# Side-chain substitutions in a nanobody directed at an acyl carrier protein

The largely helical site on this Nocardiaceae acyl carrier protein posed a problem of mixed chemistry. Nonpolar side chains lay among acids and lysines, so a binder had to cover surface without stripping charged groups of water and leaving them unpaired.

Target sequence: MTIDDELRAIVAKTTGLQASDLADEDHVHDHLGLSSLDLIAVYGYFEDKYEISISDSEADEVLTLLQLQQLIQSKAAAGSQC

Starting nanobody (VHH): QVQLAETGGGLVQPGGARTLSCAASESNVDMVLVGWYRQAPGKPRELVAEIIDEDNTSYGDSLKGRFTISRDNAANTVNLQMNNLAPEDTALYYCNAIIFEGYRFQMYWGQGTQVTVSS

Modelled complex:
Amino acid sequence: MTIDDELRAIVAKTTGLQASDLADEDHVHDHLGLSSLDLIAVYGYFEDKYEISISDSEADEVLTLLQLQQLIQSKAAAGSQC
Amino acid sequence: QVQLAETGGGLVQPGGARTLSCAASESNVDMVLVGWYRQAPGKPRELVAEIIDEDNTSYGDSLKGRFTISRDNAANTVNLQMNNLAPEDTALYYCNAIIFEGYRFQMYWGQGTQVTVSS
Repeated sequence: MTIDDELRAIVAKTTGLQASDLADEDHVHDHLGLSSLDLIAVYGYFEDKYEISISDSEADEVLTLLQLQQLIQSKAAAGSQC
Repeated sequence: QVQLAETGGGLVQPGGARTLSCAASESNVDMVLVGWYRQAPGKPRELVAEIIDEDNTSYGDSLKGRFTISRDNAANTVNLQMNNLAPEDTALYYCNAIIFEGYRFQMYWGQGTQVTVSS
């Protein structure tokens, strides 16, 4: 499974939405209804699984689902170079 | 407090099959990511299979086709079907689950179940 598939499944679990109903342009707060606490949970999942760290400043720049996916994928790819 | 229980281990003949099951000790827990790992004495632990849902699974190298991971939603278990077992599959098999509770993802490990393939 890809990180995009995994992210969509985790966001769906957190929000109660269907993974197929999530759009790249959806705003994480306004459209998907993710609270700051929900985003902390989503980041925690990937931080634990991929042994990466996402800073508060990096997280604060995320507005859309696509930006969230790109941040996580970029961090996971950097970690794998070790 | 959640605990994971593995069942289905034991002695099996070469070429045989086994199904391992992983269940949480408490009802109504949401096992978001469940993985099976194995470790033989003197070897590193390795991923066998992991599952989020029926469309999101992964397998360790060369295990796809022989091993199948699935969820049983009615029983709230995750099963590992192992086919065509060989002596090199002898290991302690662990369940690992990430559970969503209290707005956090929490990781749990089982104690493991031994699978022994006799030569």

All structures and binding effects described here were predicted by computation, and none was measured in a laboratory. In each round, a script made substitutions in the best binder so far, termed the parent sequence. Residues were numbered sequentially along each chain, not by an antibody convention.

## 1. Binder positions 33, 58 and 103

With phenylalanine in place of Leu33, aspartate in place of Ser58 and asparagine in place of Tyr103, the binder was expected to bind more weakly than the starting design. Leu33 (CDR1) had rested against target Tyr45 and Lys49, Ser58 (CDR2) had grazed target Met1, and Tyr103 (CDR3) had met target Leu37. The variant could not be placed reliably, and no single substitution could be blamed.

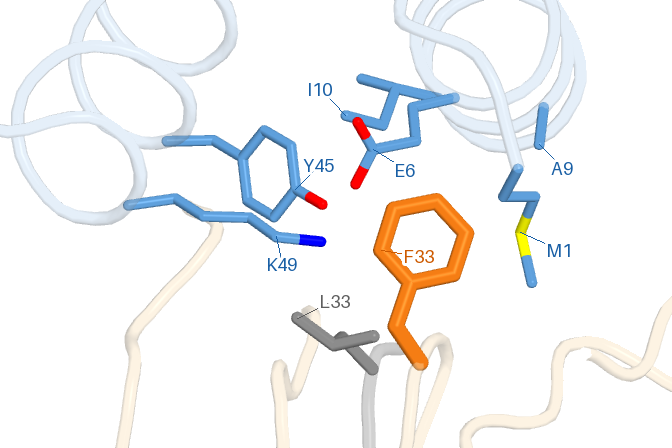
Phenylalanine (orange) in place of binder Leu33 (gray), with target residues including Tyr45 and Lys49 in blue. Here and below, any dashes link polar atoms that lie close in one sampled model; the text counts only contacts that most of the models share.

## 2. Binder position 98

Phenylalanine in place of Ile98 was assessed, and the binder was predicted to far outperform the parent sequence. From CDR3, isoleucine had reached only target Tyr45, whereas the ring also lay against target Asp48 and Lys49, suggesting that a broad, flat side chain suited this helix face. Binder Ser58 gained a hydrogen bond to the backbone of target Met1. The substitution was carried forward.

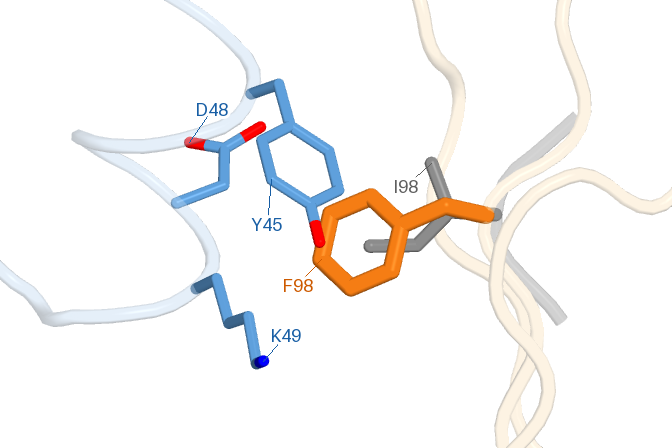
Phenylalanine in place of binder Ile98, with target Tyr45, Asp48 and Lys49.

## 3. Binder position 30

When lysine was put in place of Asp30, predicted binding weakened sharply. This CDR1 aspartate had formed a salt bridge with target Lys13. No dependable complex emerged for the variant, plausibly because an attractive charge pair had become a repulsive one.

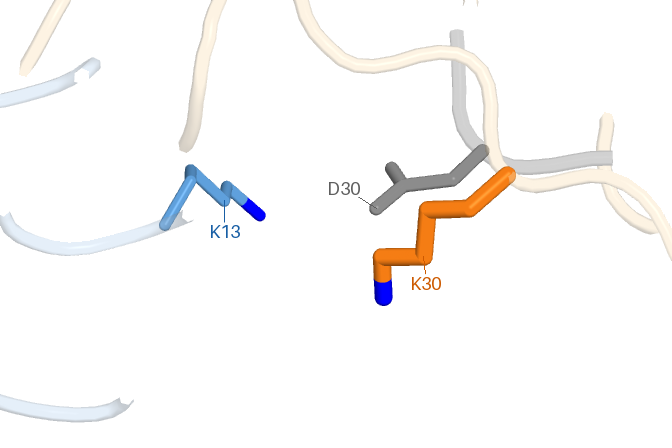
Lysine in place of binder Asp30, with target Lys13.

## 4. Binder positions 33, 103 and 107

Following the introduction of tyrosine in place of Leu33, arginine in place of Tyr103 and glutamine in place of Met107, the modelled complex showed improved binding. Tyr33 kept leucine's contacts with target Tyr45 and Lys49 and added target Met1. Where Tyr103 had by now only skimmed the surface, Arg103 leaned on target Leu37 and formed a salt bridge with target Asp38. Gln107 brushed target Asp48, whereas methionine had lacked a steady partner. All three were retained, although this round could not apportion the gain.

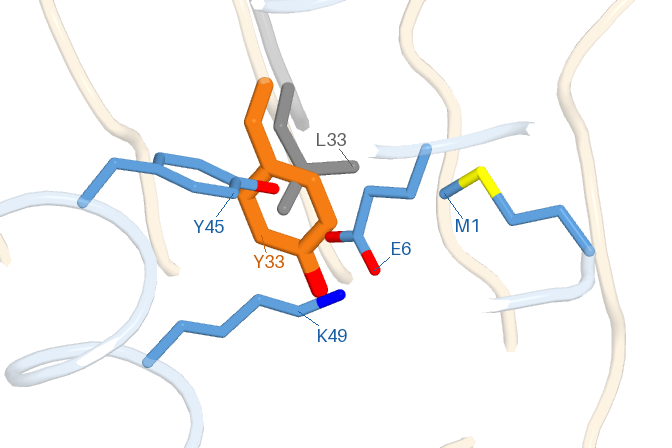
Tyrosine in place of binder Leu33, with target Met1, Glu6, Tyr45 and Lys49.

## 5. Binder position 52

The variant with leucine in place of Ile52 was computed to engage the target more strongly than the parent sequence did. This CDR2 side chain stayed against target Met1, Glu6 and Ala9 and exchanged target Ile10 for Asp5. Moving the branch point may have let the loops settle differently, since target Lys13 gained a salt bridge with binder Asp53 and contact with binder Phe100. Binder Tyr33 and Arg103 released target Met1 and Leu37, respectively. Leu52 joined the parent sequence.

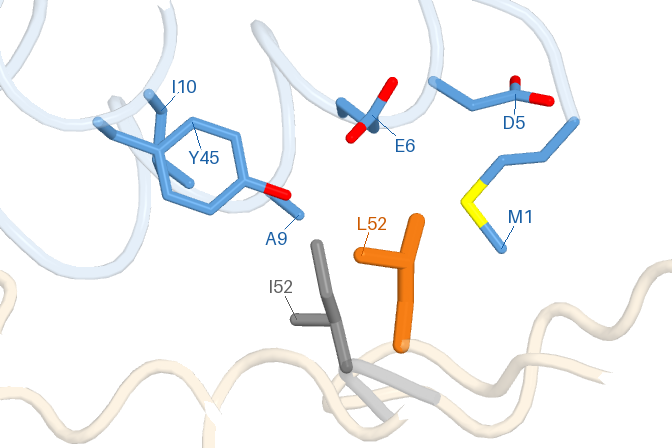
Leucine in place of binder Ile52, with target residues including Met1, Asp5, Glu6, Ala9 and Ile10.

## 6. Binder position 32

With aspartate in place of Val32, the binder was expected to bind far more weakly than the parent sequence. The CDR1 valine had lain against target Lys13, and the variant had no reliable placement. Although an acid might seem a natural partner for lysine, this position probably needed nonpolar contact with its hydrocarbon stem.

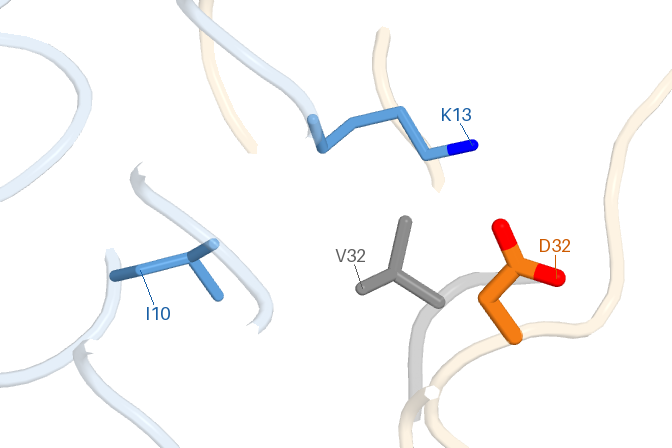
Aspartate in place of binder Val32, superimposed on the earlier design's pose, with target Ile10 and Lys13.

## 7. Binder position 54

Asparagine in place of Glu54 was assessed, and the binder was predicted to perform like the parent sequence. A glancing contact with target Ala19 gave way to an equally faint one with target Ala9, suggesting that this CDR2 charge contributed little. Glu54 was kept.

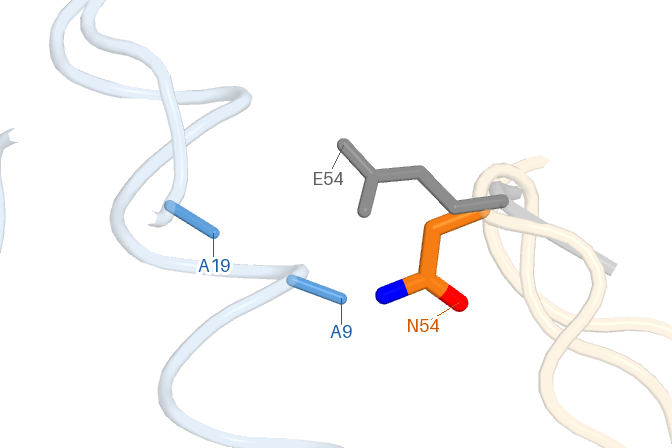
Asparagine in place of binder Glu54, with target Ala9 and Ala19.

## 8. Binder position 56

When leucine was put in place of Asn56, predicted binding persisted essentially unchanged. This CDR2 position lost its hydrogen bond to target Asp5 but still touched that residue and also reached target Met1. The added packing may have offset the polar losses, which included the salt bridge from binder Asp53. The substitution was not adopted.

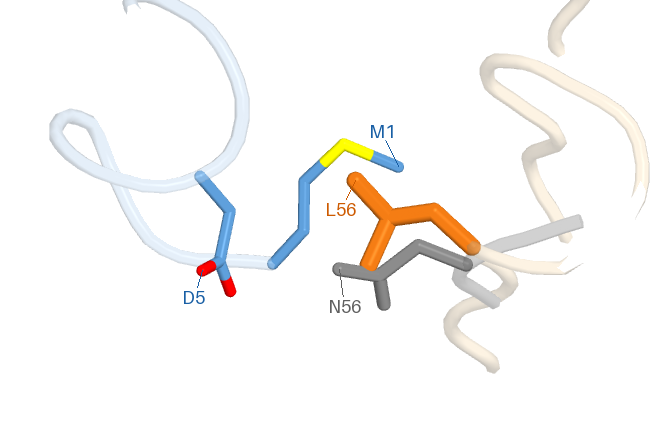
Leucine in place of binder Asn56, with target Met1 and Asp5.

## 9. Binder position 98

Following the introduction of methionine in place of Phe98, the modelled complex showed greatly impaired binding. Methionine kept target Tyr45 but met target Ile10 instead of Asp48 and Lys49, and binder Glu50 and Asp53 lost their salt bridges. A flexible chain apparently could not stand in for the ring.

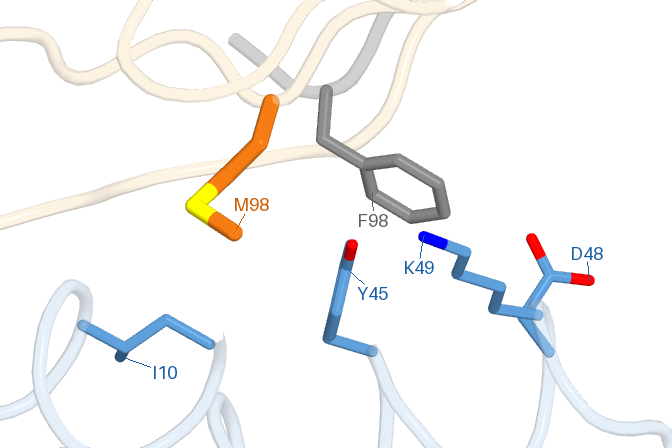
Methionine in place of binder Phe98, with target Ile10, Tyr45, Asp48 and Lys49.

## 10. Binder position 33

The variant with leucine in place of Tyr33 was computed to engage the target less strongly than the parent sequence did. Both side chains touched target Tyr45 and Lys49, so their direct partners did not explain the difference. Elsewhere, binder Asp53 lost its salt bridge and Ser58 its hydrogen bond, while other contacts formed. This reversion indicated that tyrosine had value of its own.

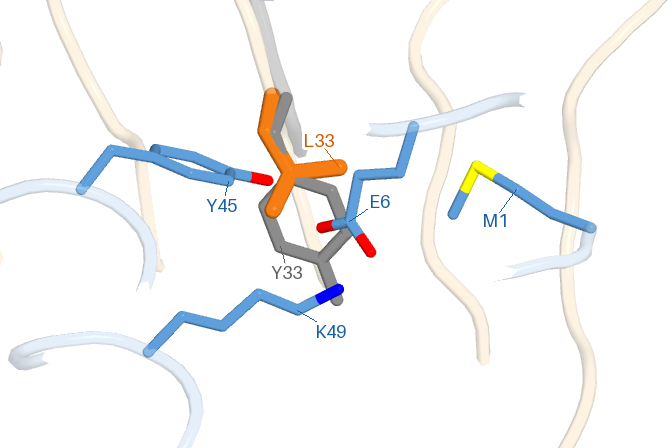
Leucine in place of binder Tyr33, with target Met1, Glu6, Tyr45 and Lys49.

## 11. Binder position 105

With glycine in place of Phe105, much weaker binding was expected. The CDR3 ring had spanned target Ile10, Lys13, Ala41 and Tyr45, whereas glycine scarcely reached Ala41, and the binder shifted on the target. Removing the ring probably took away a central nonpolar anchor and may also have loosened the loop.

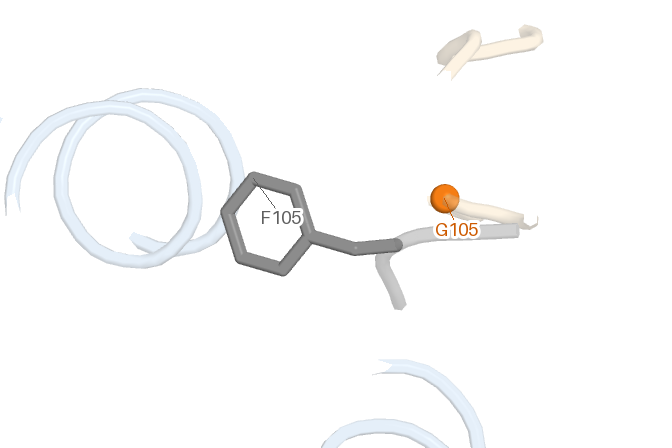
Glycine in place of binder Phe105, with the old binder superimposed on the new pose and no target residue near enough to draw.

## 12. Binder position 104

Tyrosine in place of Arg104 was assessed, and the binder was predicted to underperform the parent sequence. Arginine had only skirted target Ile40 and Ala41, and tyrosine skirted Ala41 alone. The cost may have been indirect, because neighbouring binder Arg103 lost its salt bridge with target Asp38 and its hydrogen bond to the backbone of target Thr14.

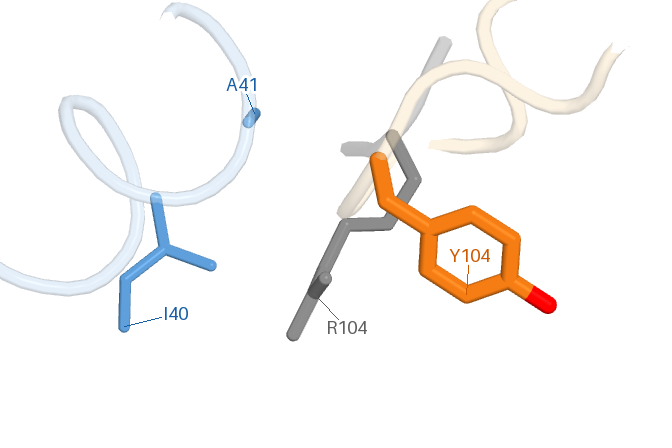
Tyrosine in place of binder Arg104, with target Ile40 and Ala41.

## 13. Binder position 107

When glutamate was put in place of Gln107, predicted binding remained about the same. Either CDR3 side chain made only marginal contact with target Asp48, perhaps leaving enough water around the new acid to screen the like charges. Gln107 was kept.

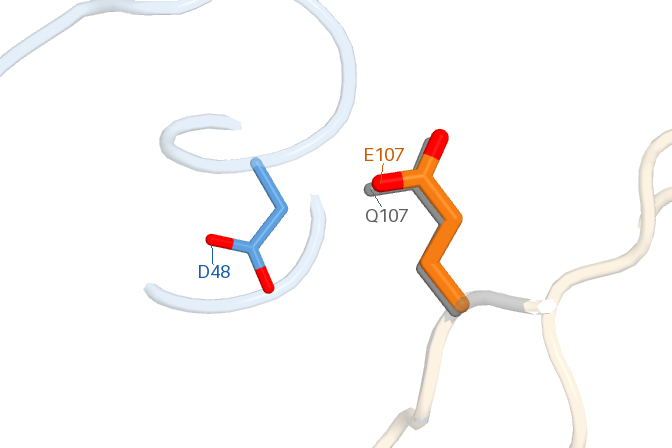
Glutamate in place of binder Gln107, with target Asp48.

## 14. Binder position 33

Following the introduction of phenylalanine in place of Tyr33, computed binding was severely impaired. Tyrosine had rested on target Tyr45 and Lys49, but the variant gave no trustworthy arrangement. Since leucine had cost less, a ring here seemed useful only when it bore a hydroxyl, for reasons the contacts did not reveal.

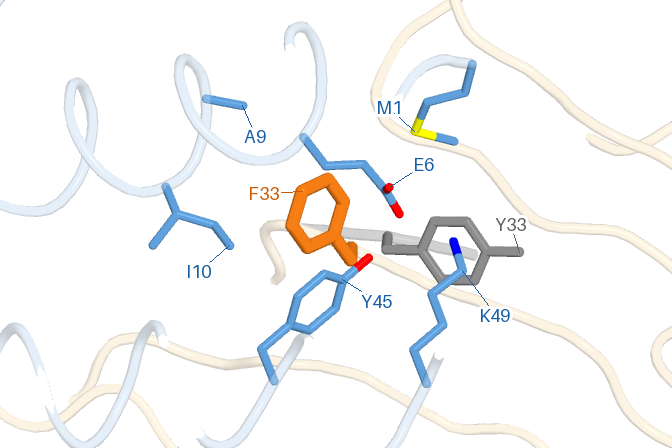
Phenylalanine in place of binder Tyr33, with target residues including Met1, Glu6, Tyr45 and Lys49.

## 15. Binder position 98

The variant with proline in place of Phe98 was predicted to engage the target far less strongly than the parent sequence did. Proline touched only target Tyr45, and the binder moved, bringing its Glu50 near the like charge of target Glu6. Proline's constrained backbone may have compounded the loss of aromatic surface.

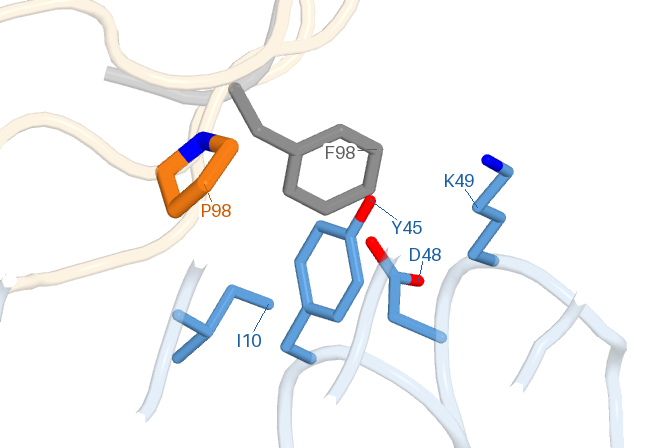
Proline in place of binder Phe98, with target Ile10, Tyr45, Asp48 and Lys49.

## 16. Binder position 100

With asparagine in place of Phe100, the binder was expected to bind more weakly than the parent sequence. The CDR3 ring had covered target Lys13, whereas asparagine found no lasting partner. That lysine also lost its packing with binder Asp30 and its salt bridge with binder Asp53, suggesting that the ring had helped to position it.

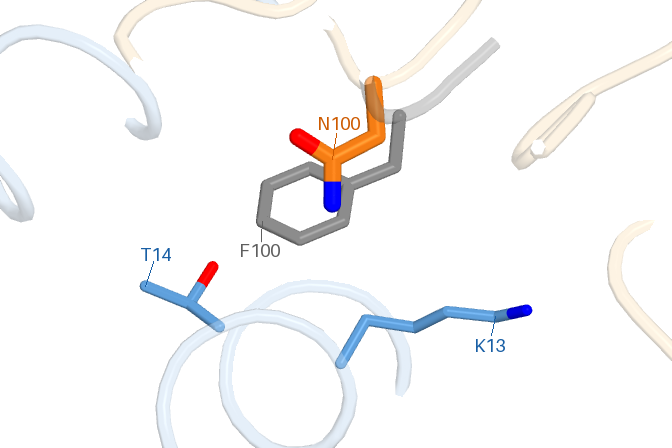
Asparagine in place of binder Phe100, with target Lys13 and Thr14.

## 17. Binder position 58

Valine in place of Ser58 was assessed, and the binder was predicted to fall far short of the parent sequence. Serine had sat against target Met1 and hydrogen-bonded to its backbone. The variant's placement was uncertain, possibly because valine lacked the hydroxyl and crowded the target's chain end.

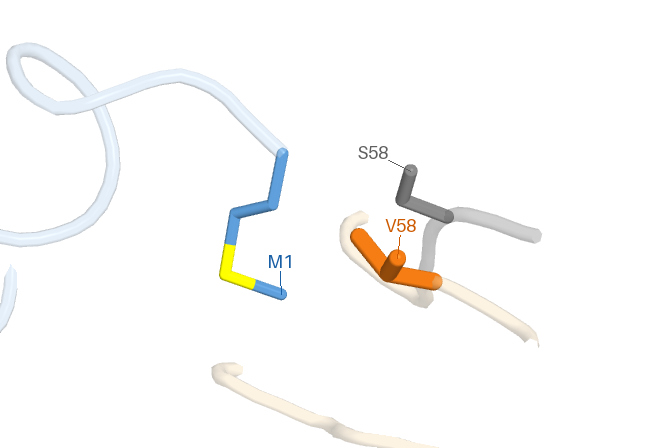
Valine in place of binder Ser58, with target Met1.

## 18. Binder position 98

When leucine was put in place of Phe98, predicted binding weakened greatly. Like methionine, leucine met target Ile10 and Tyr45 but missed Asp48 and Lys49. Binder Phe105 also lost contact with target Lys13 and Tyr45. Hydrophobicity alone therefore appeared insufficient at position 98.

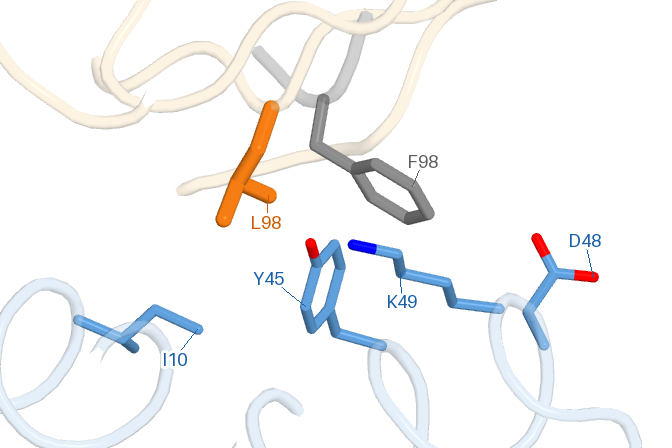
Leucine in place of binder Phe98, with target Ile10, Tyr45, Asp48 and Lys49.

## The final design and the target's preferences

The best design arose in round 5 and was predicted to bind far better than the starting nanobody, through a confidently modelled interface. It carried Tyr33, Leu52, Phe98, Arg103 and Gln107.

Final sequence: QVQLAETGGGLVQPGGARTLSCAASESNVDMVYVGWYRQAPGKPRELVAEILDEDNTSYGDSLKGRFTISRDNAANTVNLQMNNLAPEDTALYYCNAFIFEGRRFQQYWGQGTQVTVSS

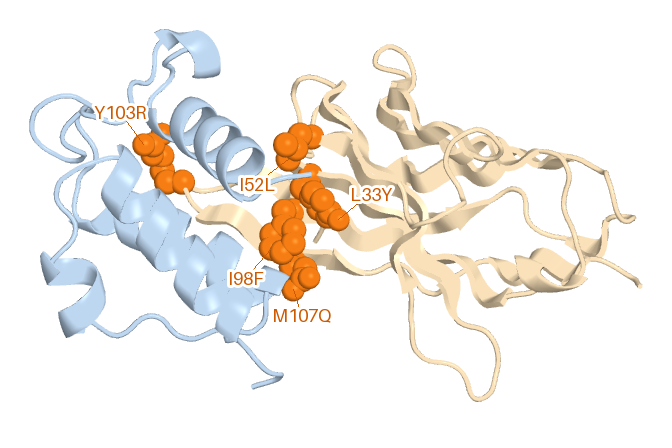
The whole final complex, with the target in pale blue, the binder in pale orange and side chains that differ from the start as orange spheres.

The predictions favored an aromatic cluster around target Tyr45. It comprised binder Phe98, extending to target Asp48 and Lys49, binder Phe105, bridging to target Ile10 and Ala41, and tyrosine specifically at binder position 33. They also favored matching both parts of target Lys13, with binder Asp30 and Asp53 for its charge and nonpolar Val32 and Phe100, presumably for its stem.

Near the target's amino terminus, the models preferred leucine at binder position 52 and a small, hydrogen-bonding serine at 58. Binder Glu50 and Arg103 supplied salt bridges to target Lys49 and Asp38, respectively, although, like binder Asp53, neither was tested alone. Binder positions 54, 56 and 107 each tolerated the alternative tried in the final design.

The predictions disfavored aliphatic residues or proline at binder position 98, phenylalanine or leucine at 33, a positive charge at 30, an acid at 32, valine at 58, tyrosine at 104, and loss of the rings at 100 or 105.